The target was an OmpA family protein from Varunaivibrio sulfuroxidans.

Target sequence: MQVLFPPEQTKIPDDALNALGTLAQRMKGNDALRLQLLAYAGGADLNASKARRLSLSRALSVRSHLIQSGVRSTRIDVRALGDKSSKGDPNRVDITIVER

Starting minibinder sequence: NFLTEREKKEEREDRIFDRLFAKFMKEAQEIIEKYKNIPNPREREEKINEKFNKAYEKFEKEIDREWAQQ

Here is the predicted structure of the unmutated complex.
């Protein structure tokens, strides 16, 4: 699952909210699952450090929403990867479901 | 071999970010550990989220302050 962000934005787009809600319900129904959030940011005016800072803010926005939706905070791992996306949209958070 | 002024600034910004990010992550782990055993699930997650957001705001202010010192 991916959440796409407009350039330089950290607010979760409205079109991702339904999918995040469904994901939160799946997590509440199966305690064996964990989430891994891999966040990326890119832009012409972003050096590596600024891209990593923006990607962290995006990951934390998604994390906060999932917690508010009932996912326990200890079940969410965050990686702020900045401009190190090799493929795909450089402005995104990838969400992977992993089993413990 | 020769670093431009832009490259020197970016290397300093990277070192500052890495140090402050590590400090923030350690604080975040301590917050979760400190409050993880609150019995009420809603109160527990609200407390962790409140403290986590304050730690993140402090991290953001420290980044702004130190990056501006050039």
């Amino acid at each position: 699952m991916q959440v796409l962000f407009p350039p330089e934005q950290t607010k979760i787009p409205d079109d991702a909210l339904n999918a995040l809600g469904t994901l939160a319900q799946r997590m509440k129904g199966n305690d064996a699952l964990r989430l891994q959030l891999l966040a990326y940011a890119g832009g012409a005016d972003l050096n590596a450090s600024k891209a990593r800072r923006l990607s962290l803010s995006r990951a934390l926005s998604v994390r906060s929403h999932l917690i508010q939706s009932g996912v326990r905070s200890t079940r969410i791992d965050v990686r702020a990867l900045g401009d190190k996306s090799s493929k795909g949209d450089p402005n995104r958070v990838d969400i992977t479901i992993v089993e413990r | 071999n020769f670093l431009t002024e832009r490259e020197k600034k970016e290397e300093r910004e990277d070192r500052i970010f890495d140090r402050l990010f590590a400090k923030f992550m350690k604080e975040a782990q301590e917050i979760i550990e400190k409050y993880k055993n609150i019995p009420n699930p809603r109160e527990r997650e609200e407390k962790i989220n409140e403290k986590f957001n304050k730690a993140y705001e402090k991290f953001e202010k420290e980044i702004d302050r130190e990056w501006a010192q050039q």

All structures were predicted, and the binding outcomes were computed from their interfaces rather than measured.

The first variant, E45D+F52N, altered the binder's second helix, where Glu45 hydrogen-bonded to target Ser73 and lay against Arg72, and Phe52 rested on target Leu60 and Arg63. With the starting design as the baseline, the pair sharply lowered predicted affinity. The variant could not be placed reliably on the target. A shorter reach and the loss of a ring may both have mattered, but their effects could not be separated.

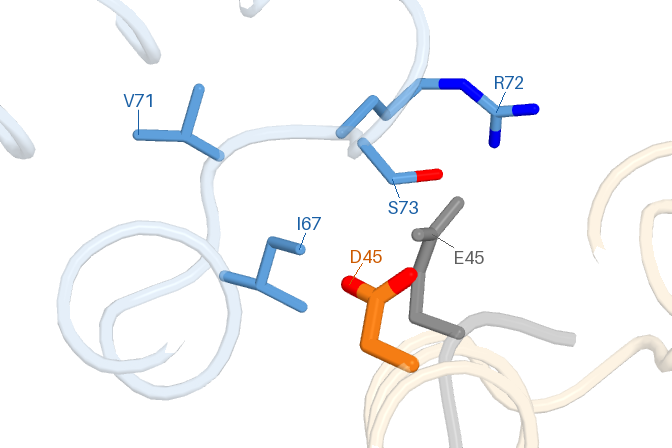
E45D near target Ile67, Arg72 and Ser73, with the old side chain gray, the new one orange and target residues blue. These views use one predicted model apiece and draw its polar contacts as dashes; only those that persist from model to model count as bonds in the text.

N49L replaced a second-helix asparagine that only grazed target Ser64. This variant's predicted binding was stronger, and it became the baseline. Leucine settled against target Ser64, Ile67 and Gln68, probably covering nonpolar surface that the polar amide had left unused.

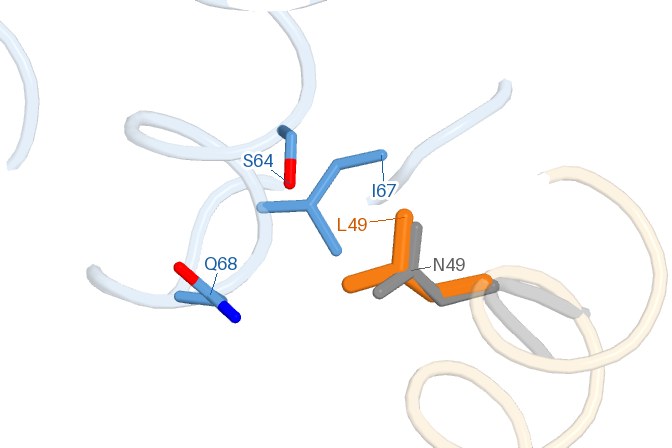
N49L with target Ser64, Ile67 and Gln68.

I48V shortened the neighboring binder residue, which had just brushed target Ser73. All told, the variant was predicted to bind more weakly. Valine kept the same faint touch, so the contacts did not explain the result.

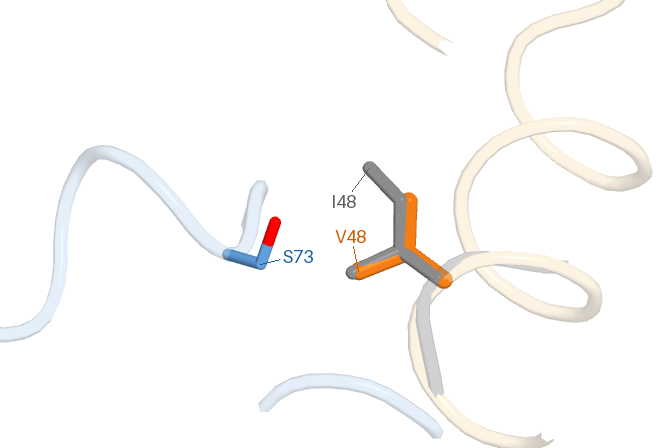
I48V beside target Ser73.

E45N swapped the glutamate that engaged target Arg72 and both the backbone and side chain of Ser73. It seemed to leave predicted affinity lower. Asparagine instead touched target Ile67 and hydrogen-bonded to its backbone, while binder Lys36 and Arg44 picked up contacts with target Arg72. These apparently did not make up for a longer, acidic side chain bonded to Ser73.

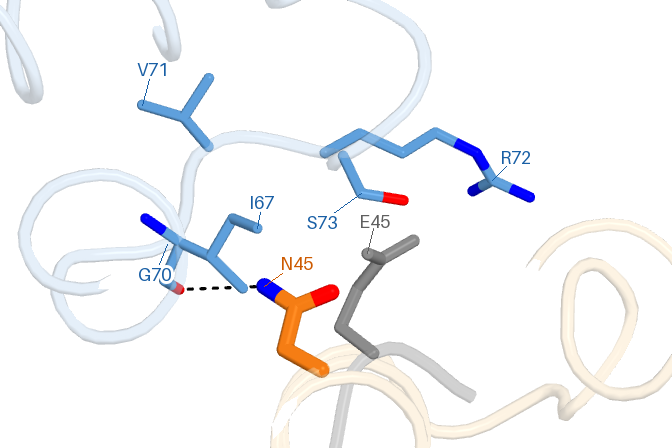
E45N among target Ile67, Arg72 and Ser73.

E60R reversed the charge of a second-helix residue that formed a salt bridge and a backbone hydrogen bond with target Arg53. The change strongly disfavored predicted binding. The binder adopted a different pose, with its Arg60 meeting target Asp77, Val78 and Arg79. Repulsion from Arg53 had probably made the original arrangement unfavorable.

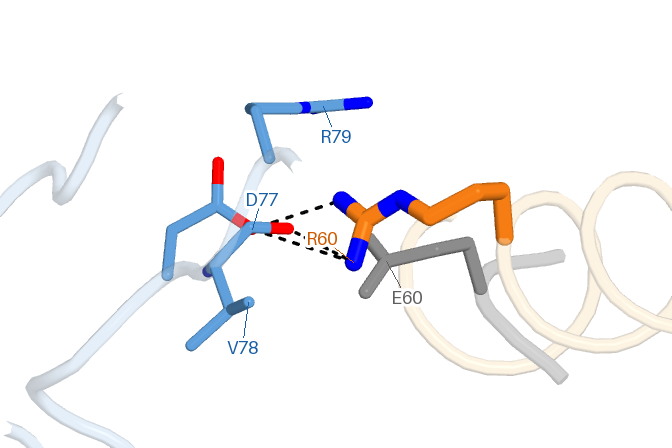
E60R with target Asp77, Val78 and Arg79, the old binder laid onto the new pose.

Y56F removed the hydroxyl from a second-helix tyrosine lying across target Leu56, Ser57 and Leu60. Predicted affinity stayed about level, and the baseline was retained. Phenylalanine touched the same residues, suggesting that the ring did the work.

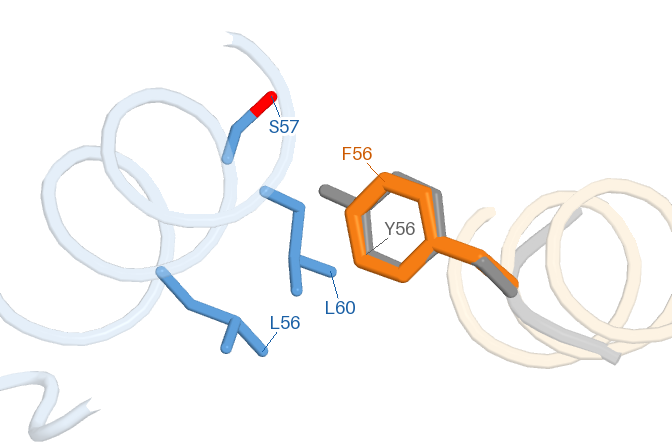
Y56F against target Leu56, Ser57 and Leu60.

R44K exchanged a second-helix arginine that sat close to the like-charged target Arg72. This variant's computed binding was on par with the baseline, and the change was not kept. Lysine made no lasting target contact, so the nearby charges had probably cost little.

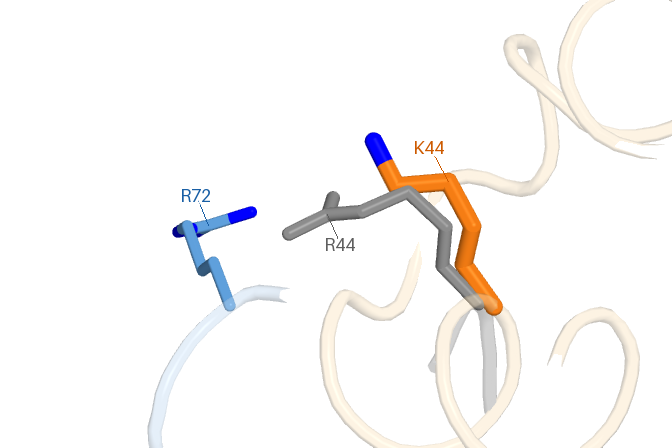
R44K near target Arg72.

F59W enlarged a second-helix ring that leaned on target Leu56. Overall, the variant was expected to bind more weakly. Tryptophan reached target Arg53 as well, and small contacts appeared elsewhere, but binder Phe24 lost target Leu60 and binder Tyr56 lost target Ser57. The extra bulk may have disturbed the neighboring aromatics.

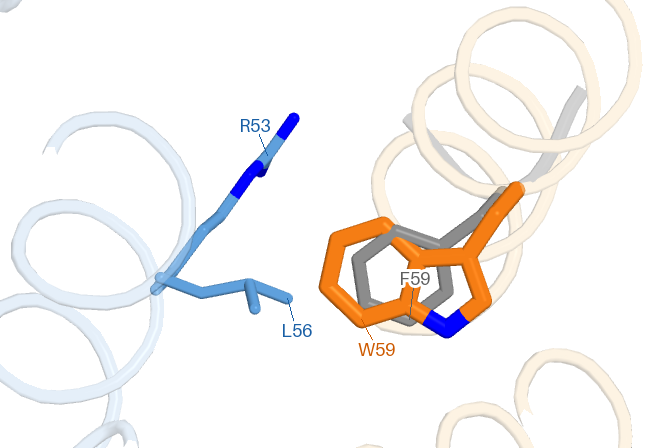
F59W with target Arg53 and Leu56.

W67Q replaced the tryptophan near the binder's C-terminus, which covered target Ser49, Lys50 and Arg53. It appeared to leave predicted affinity far lower, and no dependable binding arrangement emerged. A broad ring suits the long stems and positive charges of lysine and arginine, and glutamine presumably could not stand in for it.

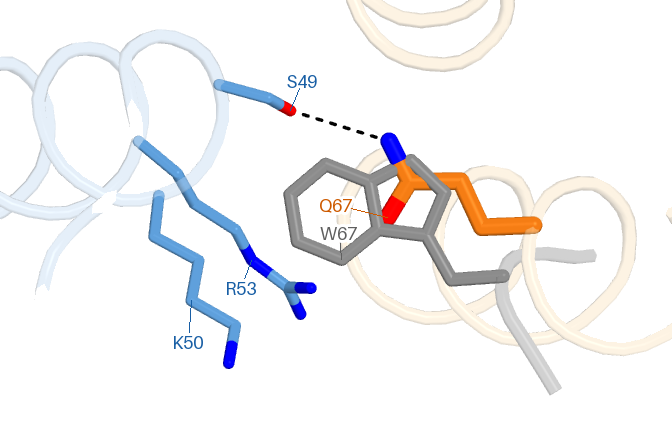
W67Q with target Ser49, Lys50 and Arg53.

D14S altered a first-helix aspartate that hydrogen-bonded to target Ser49. The change greatly favored predicted binding and joined N49L in the baseline. Serine scarcely reached Ser49, so new contacts did not account for the gain. One possibility was that drawing a charged group out of water had cost more than its hydrogen bond repaid.

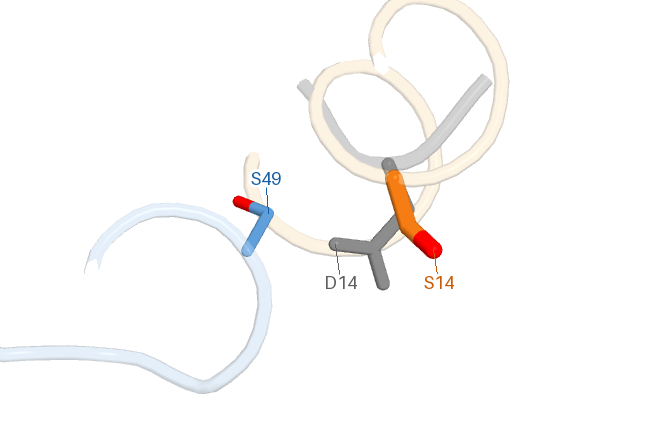
D14S beside target Ser49.

S14L+E60D changed that lightly touching serine along with the binder glutamate paired with target Arg53. Together they raised predicted affinity, and both entered the baseline. Binder Leu14 nestled against target Ala48 and Ser49, and binder Asp60 preserved the salt bridge and backbone hydrogen bond. Binder Glu10 also gained contacts with target Ala48, and binder Glu13 a hydrogen bond to target Ser49. A snugger, uncharged fit at position 14 was a plausible reason, although neither change was tested alone.

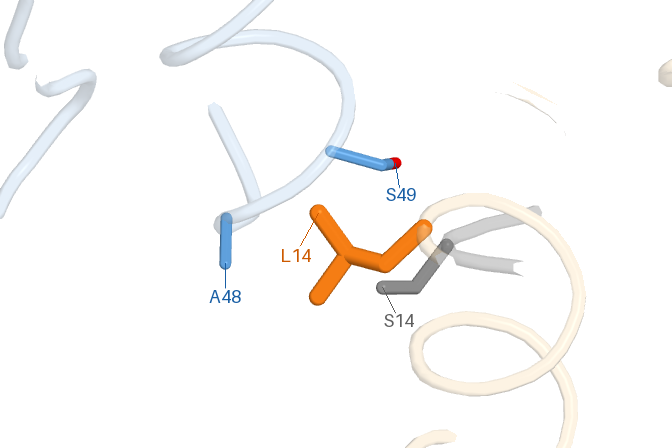
S14L against target Ala48 and Ser49.

F52R put a positive charge in place of the binder ring resting on target Leu60 and Arg63. The resulting variant's predicted binding was much weaker than the baseline's. Arginine lost Leu60 and lay against the like-charged Arg63, probably trading hydrophobic contact for repulsion.

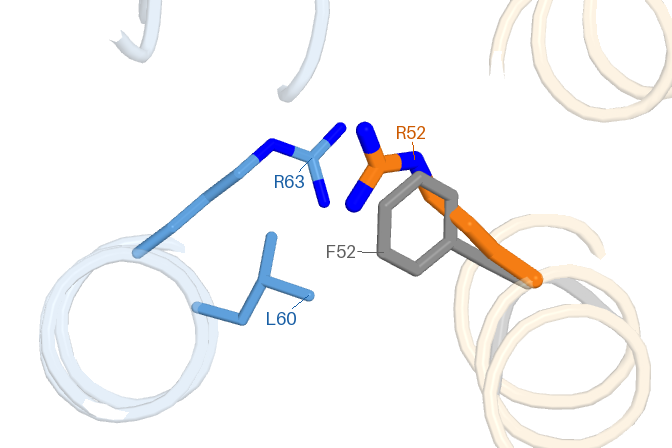
F52R with target Leu60 and Arg63.

Y56L replaced the binder tyrosine spanning target Leu56 and Leu60. On the whole, the variant was modelled to bind far more weakly. The new leucine reached only Leu60, while binder Glu45 loosened against target Ser73 and binder Leu49 lost target Ile67. Since phenylalanine had been tolerated, the site seemed to need the breadth of a ring, beyond hydrophobicity alone.

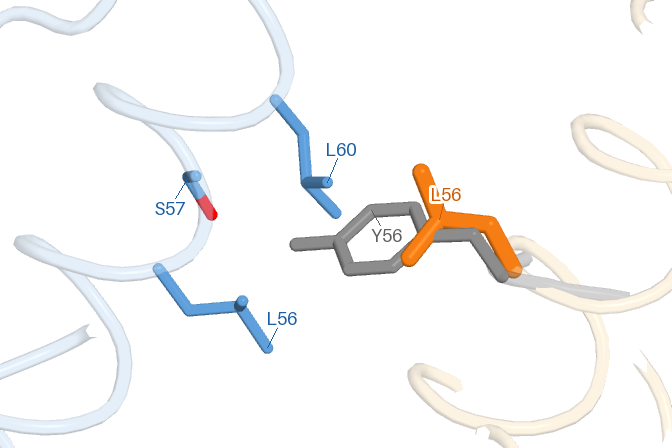
Y56L with target Leu56, Ser57 and Leu60.

R6E reversed a charge early in the first helix, where the arginine had no persistent target contact. It seemed to leave predicted affinity about where it was and was not carried forward. Glutamate likewise stayed clear of the target, which probably explained the indifference.

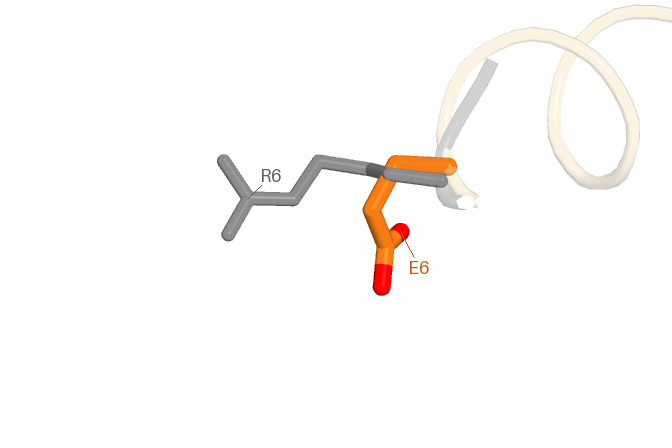
R6E, with no target residue near enough to be drawn.

I32M changed a first-helix isoleucine that touched target Thr74. It had a roughly neutral influence on predicted binding, so the baseline stood. Methionine also reached target Ser73, and binder Glu45 picked up target Ile67, but these contacts at the edge of the site apparently added little.

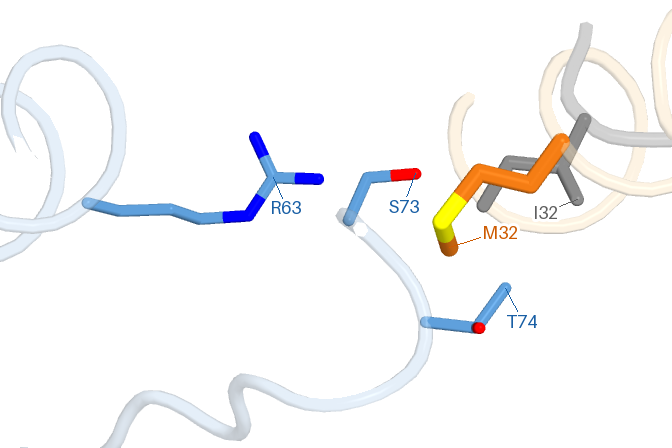
I32M near target Arg63, Ser73 and Thr74.

Y56V+D60G removed both the binder ring over target Leu56 and Leu60 and the acid paired with target Arg53. Relative to the baseline, predicted affinity fell steeply, and no trustworthy pose was found. The lost ring and salt bridge, along with glycine's tendency to weaken helices, could each have contributed.

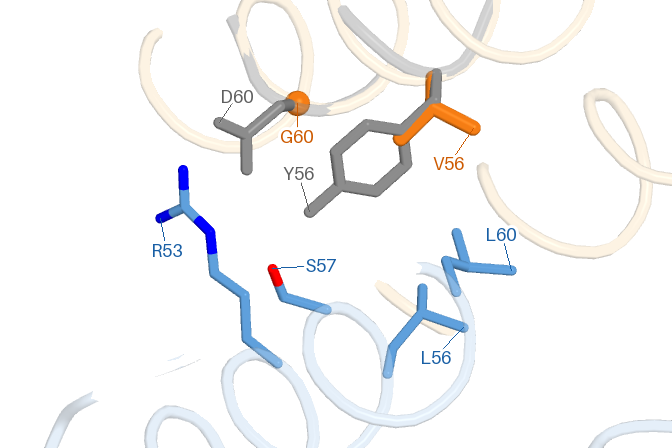
Y56V+D60G with target Arg53, Leu56, Ser57 and Leu60, the variant laid onto the earlier design's pose.

The best design overall was D14L+N49L+E60D relative to the start. It had a confidently modelled interface and was predicted to bind far more strongly than the starting design.

Final sequence: NFLTEREKKEERELRIFDRLFAKFMKEAQEIIEKYKNIPNPREREEKILEKFNKAYEKFDKEIDREWAQQ

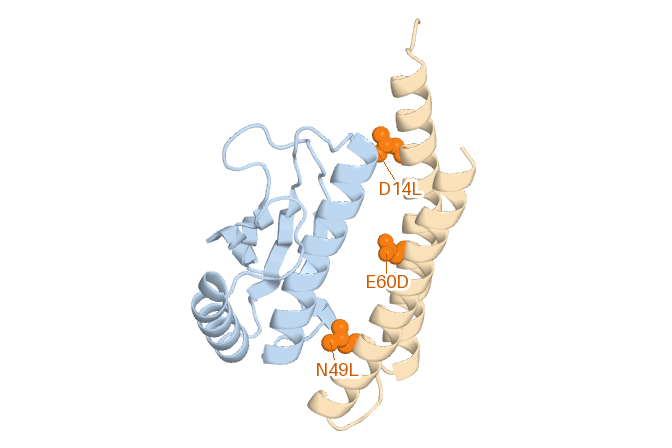
The final complex, with the target pale blue, the binder pale orange and side chains that differ from the start as orange spheres.

The predictions favored a hydrophobic center over target Leu56 and Leu60, with binder Phe52, a tyrosine or phenylalanine at 56, and phenylalanine rather than tryptophan at 59. Around target Arg53 they favored binder Trp67 and an acid at 60, either glutamate or aspartate. Binder Phe17, Phe21 and Ile63, and the salt bridges from binder Asp18 to target Arg52 and binder Asp64 to target Arg53, also lined the interface but were never varied.

At one end of the site, the predictions preferred an uncharged residue at binder position 14, beside target Ala48 and Ser49. At the other, they preferred binder Leu49 against target Ile67, binder Glu45 bonded to target Ser73, and isoleucine over valine at binder position 48. The changes at binder positions 6, 32 and 44 made little difference. The predictions argued most strongly against placing arginine opposite target Arg53 or Arg63, and against giving up the binder's rings at 52, 56 or 67.